# Mutating a minibinder against a DUF3828 protein

The target is a DUF3828 domain-containing protein from Bacteroidales.

Target sequence: MKNLIFSAFVAAMMLSACGSKTGNVAETAETVDSLTTDSADVKTVANANIDSVKHTKDYINQRIDTIYKYKNDGQYCSESYRALEAEAVKLSEERDEIYFDGDHWMNGQDIDPKWSYKVKKIELEGDSVAWADITIHNFNDSRVKLRLLYERGDWFVDDFYFYYKDEGVIEELREKEGMKEYISANRKK

Starting binder: MSERLKAVAEELYREEKKTTSELIYPHAMLLESTPDSVTYRFIISDDGEPTSLIATIPKSELR

Predicted structure:
Amino acid sequence: MKNLIFSAFVAAMMLSACGSKTGNVAETAETVDSLTTDSADVKTVANANIDSVKHTKDYINQRIDTIYKYKNDGQYCSESYRALEAEAVKLSEERDEIYFDGDHWMNGQDIDPKWSYKVKKIELEGDSVAWADITIHNFNDSRVKLRLLYERGDWFVDDFYFYYKDEGVIEELREKEGMKEYISANRKK
Amino acid sequence: MSERLKAVAEELYREEKKTTSELIYPHAMLLESTPDSVTYRFIISDDGEPTSLIATIPKSELR
């Protein structure tokens, strides 16, 4: 078995393209939120109504649909997440290694042509945090939980949680925590 | 390199679990890197059930 992997490994590595999408913080999200120019009461009322509508489960569900239509870290991840992602990618490139191998939107490396998702539950936590429990169908079903952060006038993905079974117990893997640990361990370069 | 990580993960998982199950590889996260090796947590879906495998791989096998 190891000999077969070793042989296939060598041949496959010559054909391996860098197809991983992890760690790409290509675009800075525009921060158009909180431009409270001291204008008429109409703007104040409009901002209040927009914020109230955006803090509903219905709006957040629609926001998630938009996010999953495009699956773009630069547009839909929080500033904090993107900053850490950029640092982890830079560090991993300097070290000639892959930090995260997979697509955290799809929870997979390959994409099923018939992939789908279903938002199972949305929970609000105070004014700035929401959680979305999502079932991803990408060849098989898996769970991804999104931490959503309200910033710049809308909801952005701040973290991705993955789940696996270990000795009969469901364990939780938090991508942002993993990034912080990788950066902390290797930043001394 | 990504396809190599997948192949290694699946082969090591089959060796450890002695299984012929359908395996699907959702992702891997790097836990530790040395000049000569990398240690990953692989998440491997074993017949639809996500499990983990931690393995250290010589960097020479990933080139």
């Amino acid at each position: 078995m190891k000999n077969l992997i070793f042989s296939a490994f060598v041949a496959a590595m010559m054909l391996s393209a860098c197809g991983s999408k992890t760690g790409n913080v290509a675009e800075t999200a525009e921060t158009v939120d909180s431009l409270t120019t001291d204008s008429a009461d109409v703007k104040t009322v409009a901002n209040a109504n927009i914020d109230s509508v955006k803090h509903t489960k219905d709006y957040i569900n629609q926001r998630i649909d938009t996010i999953y239509k495009y699956k773009n870290d630069g547009q839909y991840c929080s500033e904090s997440y993107r900053a850490l992602e950029a640092e982890a990618v830079k560090l991993s490139e300097e070290r000639d290694e892959i930090y995260f191998d997979g697509d955290h939107w799809m929870n997979g490396q390959d994409i099923d042509p018939k992939w789908s998702y279903k938002v199972k539950k949305i929970e609000l936590e105070g004014d700035s945090v929401a959680w979305a429990d999502i079932t991803i169908h990408n060849f098989n079903d898996s769970r991804v939980k999104l931490r959503l952060l309200y910033e710049r006038g809308d909801w952005f993905v701040d973290d991705f949680y993955f789940y696996y079974k270990d000795e009969g117990v469901i364990e939780e893997l938090r991508e942002k925590e993993g990034m912080k640990e990788y950066i902390s361990a290797n930043r001394k370069k | 390199m990504s396809e190599r990580l997948k192949a290694v993960a699946e082969e090591l998982y089959r060796e450890e679990k002695k299984t012929t199950s359908e395996l699907i590889y959702p992702h891997a996260m790097l836990l530790e890197s040395t000049p000569d090796s990398v240690t990953y947590r692989f998440i491997i879906s074993d017949d639809g059930e996500p499990t983990s495998l931690i393995a250290t791989i010589p960097k020479s096998e990933l080139r």

All structures and binding outcomes here are a model's predictions, not measurements.

## Design 1

Binder loop residue E61 has no steady target contact. What does E to Q at position 61 do?

Result: The design ranks about the same, so the starting binder remains the parent, the best design so far. Q61 also makes no lasting contact, suggesting that charge matters little here.

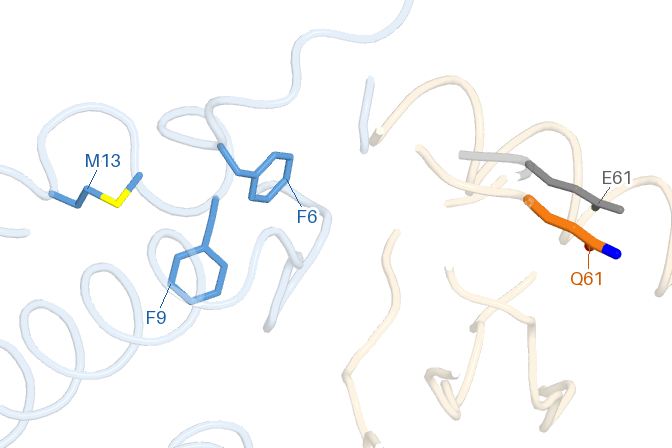
E to Q at position 61, with the old side chain gray, the new one orange, and target F6, F9 and M13 blue. In every panel, a dashed line is a polar contact in that particular model; some don't hold up in repeat predictions, and the text doesn't count them.

## Design 2

In the binder's helix, S2 hydrogen-bonds to target D101 and Q109, and E11 grazes target M1. In its first strand, M29 rests against target Y99, F100, L173 and E175. What follows from S to L at position 2, E to F at position 11 and M to S at position 29?

Result: Binding is far less likely, by the model. The binder shifts. L2 trades the hydrogen bonds for packing against target I5, I98 and D101, F11 has no steady partner, and S29 only brushes target L173. Lost hydrogen bonds and lost hydrophobic packing could both contribute.

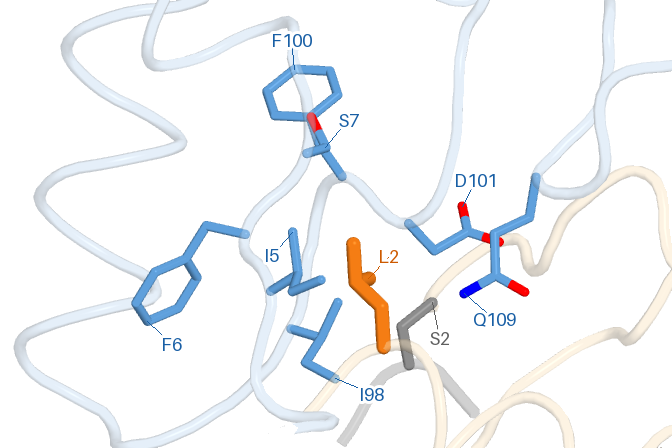
S to L at position 2, with target I5, I98, D101 and Q109.

## Design 3

Binder L30, in the first strand, touches target E97, Y99 and Y182 and shares a backbone hydrogen bond with Y99. How does L to I at position 30 fare?

Result: It ranks far lower than the parent. I30 keeps those neighbours but loses the backbone bond, and the binder shifts, losing hydrogen bonds to target D101. Isoleucine branches closer to the backbone, which may spoil the fit.

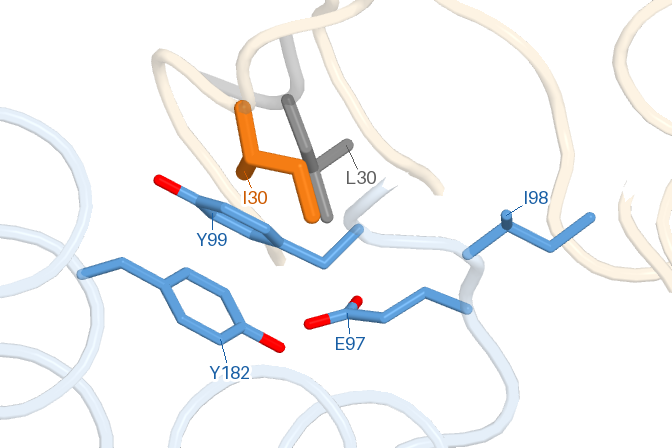
L to I at position 30, with target E97, I98, Y99 and Y182.

## Design 4

In the same binder strand, H27 lies against target F100 and F162 and hydrogen-bonds to N107. What happens with H to R at position 27?

Result: The model makes binding far less likely. In a shifted pose, R27 touches target H104, N107 and F162 and forms a salt bridge with E175. That apparently cannot replace a compact ring that both packs against F100 and hydrogen-bonds to N107.

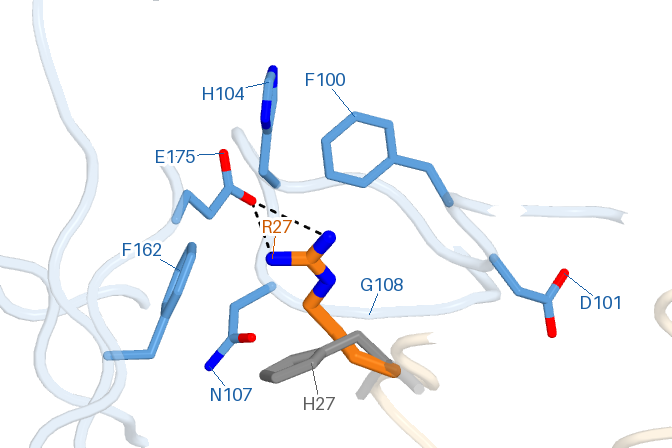
H to R at position 27, with target F100, H104, N107, F162 and E175.

## Design 5

Binder L5, in the helix, touches target D101. Binder E49, in the third strand, forms a salt bridge with target K165, while the binder's terminal R63 has no steady contact. What comes of L to A at position 5, E to L at position 49 and R to M at position 63?

Result: The design ranks far lower, and the model cannot place it confidently. Leucine cannot form the salt bridge, a plausible cost, but the three effects cannot be separated.

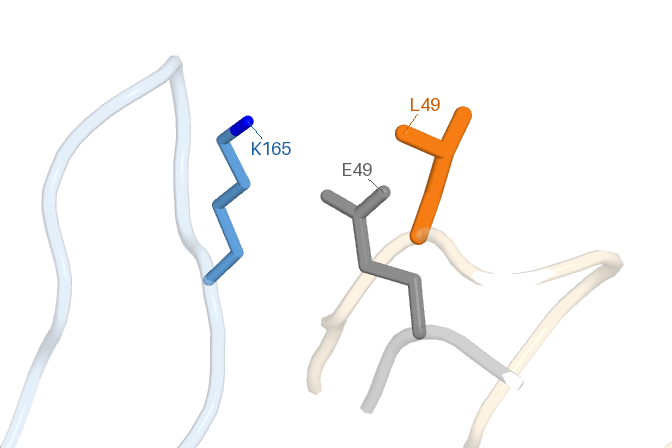
E to L at position 49, overlaid on the parent's pose beside target K165.

## Design 6

Binder helix residue R4 makes no steady target contact. What is the effect of R to Y at position 4?

Result: This design is far less likely to bind, by the model, and has no reliable pose. The parent's contacts do not explain the drop.

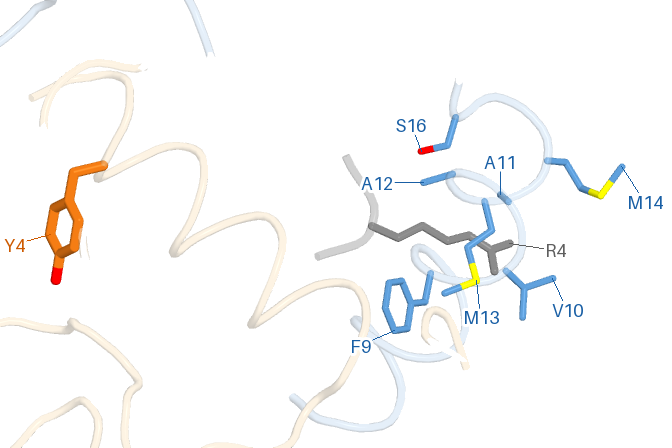
R to Y at position 4, overlaid on the parent's pose with target F9 through M14.

## Design 7

Binder R41, in the second strand, hydrogen-bonds to target Y164 and lies against it and L173. Binder M29 touches target Y99, F100, L173 and E175, while binder R4 lacks a steady partner. What about R to Y at position 4, M to Y at position 29 and R to I at position 41?

Result: The combination ranks far lower, with no dependable placement. The position 4 mutation does this alone, so little can be inferred about the other two.

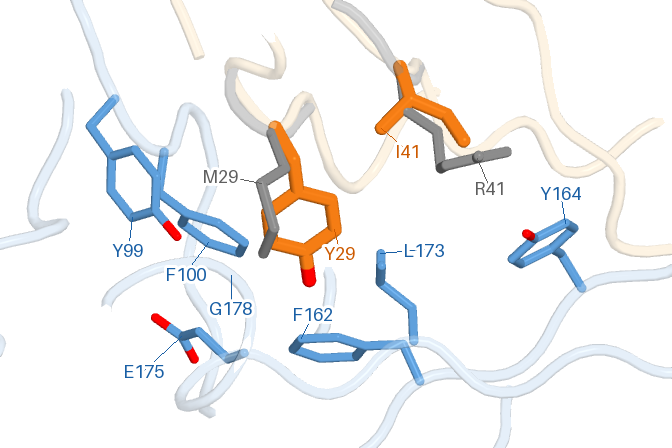
M to Y at position 29 and R to I at position 41, overlaid on the parent's pose with target Y99, F100, Y164 and L173.

## Design 8

Binder I24, in the first strand, touches target F139 and N140. Binder loop residue G48 grazes target N140 and D141, and binder R4 has no steady contact. How do R to Y at position 4, I to Y at position 24 and G to H at position 48 fare together?

Result: The design ranks lower. Y24 keeps both neighbours and H48 brushes target N140, but the binder shifts and its E49 stops packing against target K165. The drop is smaller than with Y4 alone, so the other mutations may partly compensate.

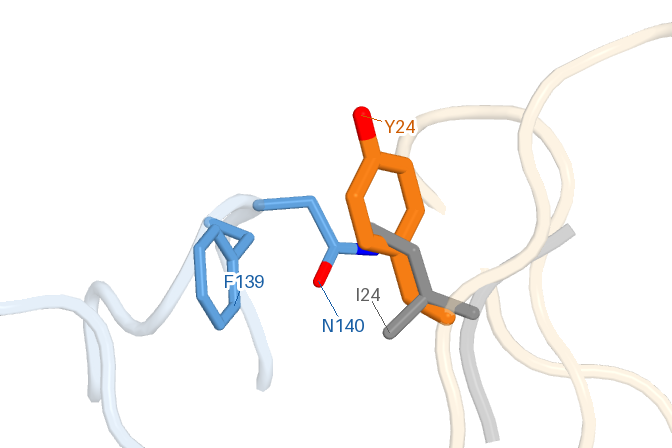
I to Y at position 24, with target F139 and N140.

## Design 9

Binder E49 lies against target K165 and pairs with its positive charge. What does E to S at position 49 do?

Result: Binding becomes far less likely, by the model, and the pose is uncertain. Serine, like the earlier leucine, is uncharged, so the missing salt bridge is a likely cause.

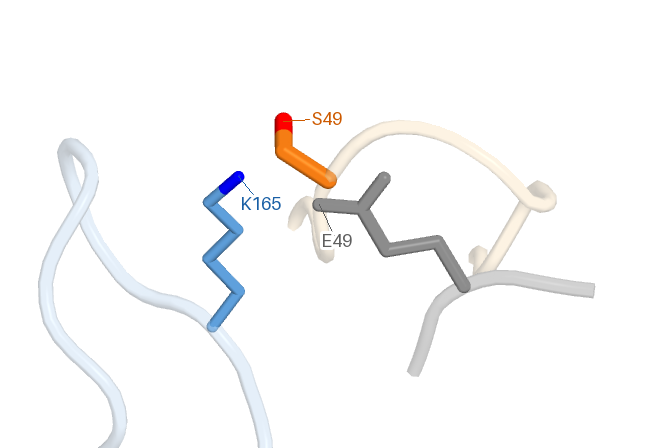
E to S at position 49, overlaid on the parent's pose beside target K165.

## Design 10

Binder I43 and P50, in the second and third strands, touch target Y164, and P50 shares a backbone hydrogen bond with target K165. Binder loop residue P35 has no steady contact. What follows from P to D at position 35, I to L at position 43 and P to I at position 50?

Result: The design ranks higher and becomes the parent. Those contacts persist, L43 also reaches target L173, and I50 adds target S142, while D35 has no steady partner. The pose shifts, bringing binder V38 against target E97 and costing binder Y25 its contacts with target D101 and Q109. Broader packing around Y164 may explain the gain, though no single mutation can be credited.

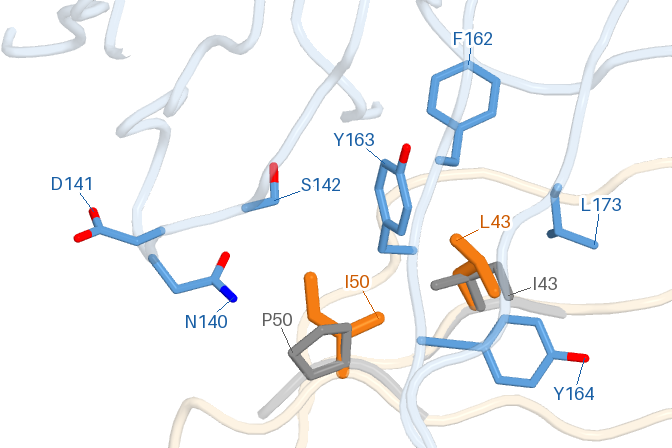
P to I at position 50 and I to L at position 43, with target S142, Y164 and L173.

## Design 11

Binder P26, in the first strand, touches target N107 and shares a backbone hydrogen bond with G108. How does P to N at position 26 fare?

Result: The design is more likely to bind, by the model, and becomes the parent. N26 keeps both contacts and adds a hydrogen bond to the backbone of target N107, while binder Y25 regains target D101 and Q109. Unlike proline, asparagine can donate hydrogen bonds, which probably suits this target loop.

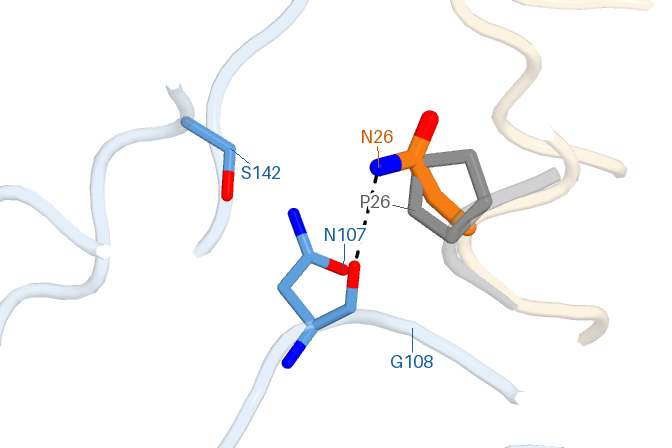
P to N at position 26, with target N107, G108 and S142.

## Design 12

Binder helix residue K17 has no steady target contact. What happens with K to R at position 17?

Result: The ranking is essentially unchanged, and the parent stays. R17 keeps the charge and finds no lasting partner, which may explain the tie.

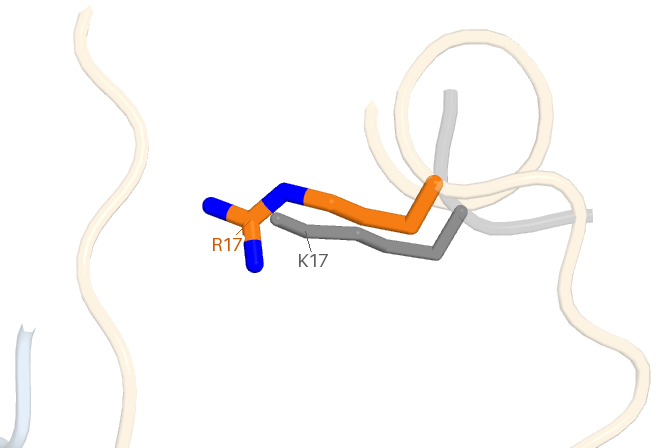
K to R at position 17, with no target residue close enough to draw.

## Design 13

Binder A28, in the first strand, shares a backbone hydrogen bond with target D101. What does A to M at position 28 do?

Result: It ranks lower than the parent. M28 keeps the bond and presses against target I98 and D101. Binder K6 trades its salt bridge with target D110 for a hydrogen bond to Q109, while binder S2 loses target Q109 and binder L5 loses target D101. The larger side chain may crowd the helix.

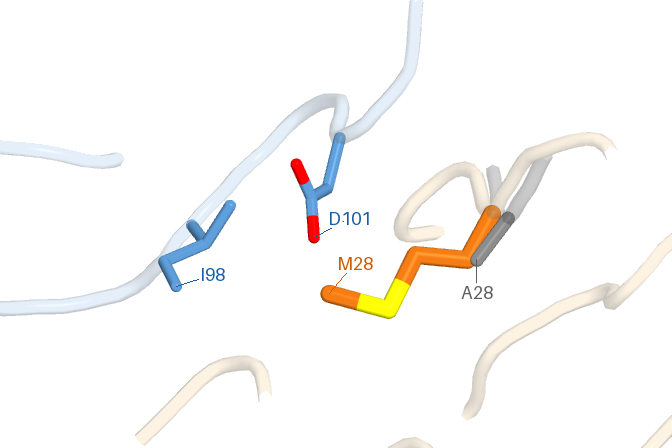
A to M at position 28, with target I98 and D101.

## Design 14

Binder K17 and second-strand T39 have no steady contacts, and third-strand T51 grazes target Y164 and K165. What comes of K to R at position 17, T to V at position 39 and T to R at position 51?

Result: Binding is about as likely, by the model, so the parent stays. R17 and V39 find no steady partners, and R51 only skims the same pair. These positions seem peripheral.

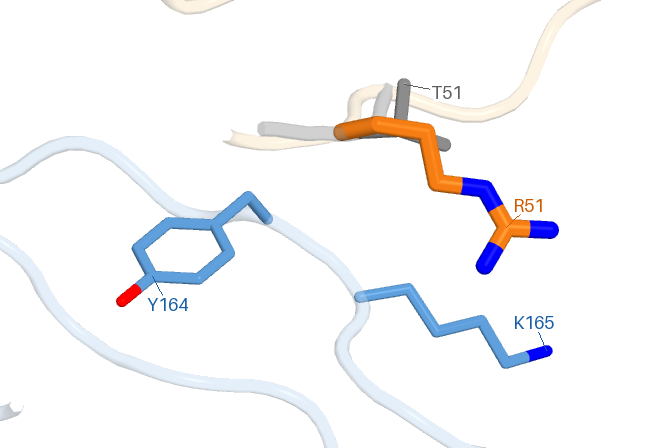
T to R at position 51, with target Y164 and K165.

## Design 15

Binder helix residue V8 has no steady target contact. What is the effect of V to A at position 8?

Result: The design ranks about level with the parent, which is kept. A8 also makes no lasting contact, so the interface probably does not need the extra bulk.

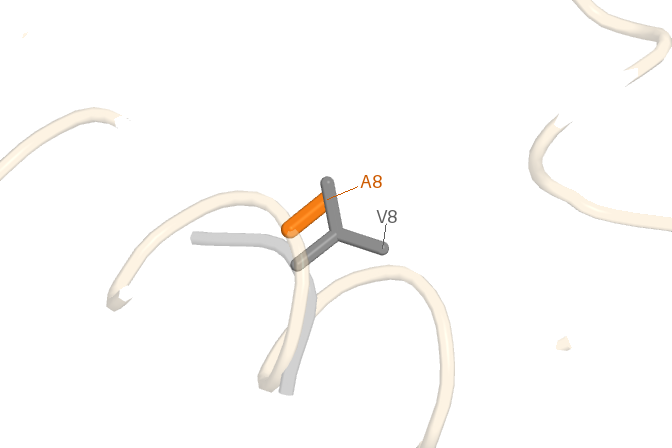
V to A at position 8, with no target residue close enough to draw.

## What the predictions favor

Design 11 is the best overall and ranks far higher than the start. It carries P to N at position 26, P to D at position 35, I to L at position 43 and P to I at position 50.

Final binder: MSERLKAVAEELYREEKKTTSELIYNHAMLLESTDDSVTYRFLISDDGEITSLIATIPKSELR

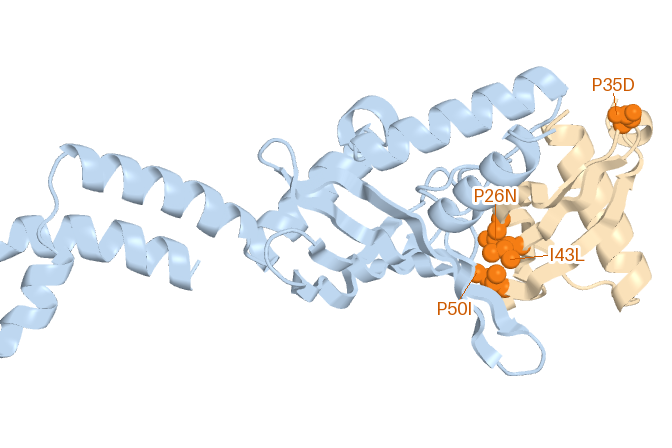
The final complex, with the target pale blue, the binder pale orange and the mutated side chains as orange spheres.

The predictions favor a first strand whose backbone bonds to target G108, D101 and Y99. Along it, they prefer a hydrogen-bond donor at binder position 26, histidine at 27 against target F100 and F162, a small side chain at 28, and leucine at 30. Methionine at 29 covers target Y99 and F100, though it is never mutated alone.

On the other strands, they favor an acidic residue at binder position 49 facing target K165 and, as part of a combined change, hydrophobic L43 and I50 around target Y164. In the helix, the best design keeps polar S2 and basic K6 facing target D101, Q109 and D110.

The binder changes to avoid, by the model, are arginine at 27, bulk at 28, isoleucine at 30, loss of charge at 49 and, for reasons the contacts leave unclear, tyrosine at 4.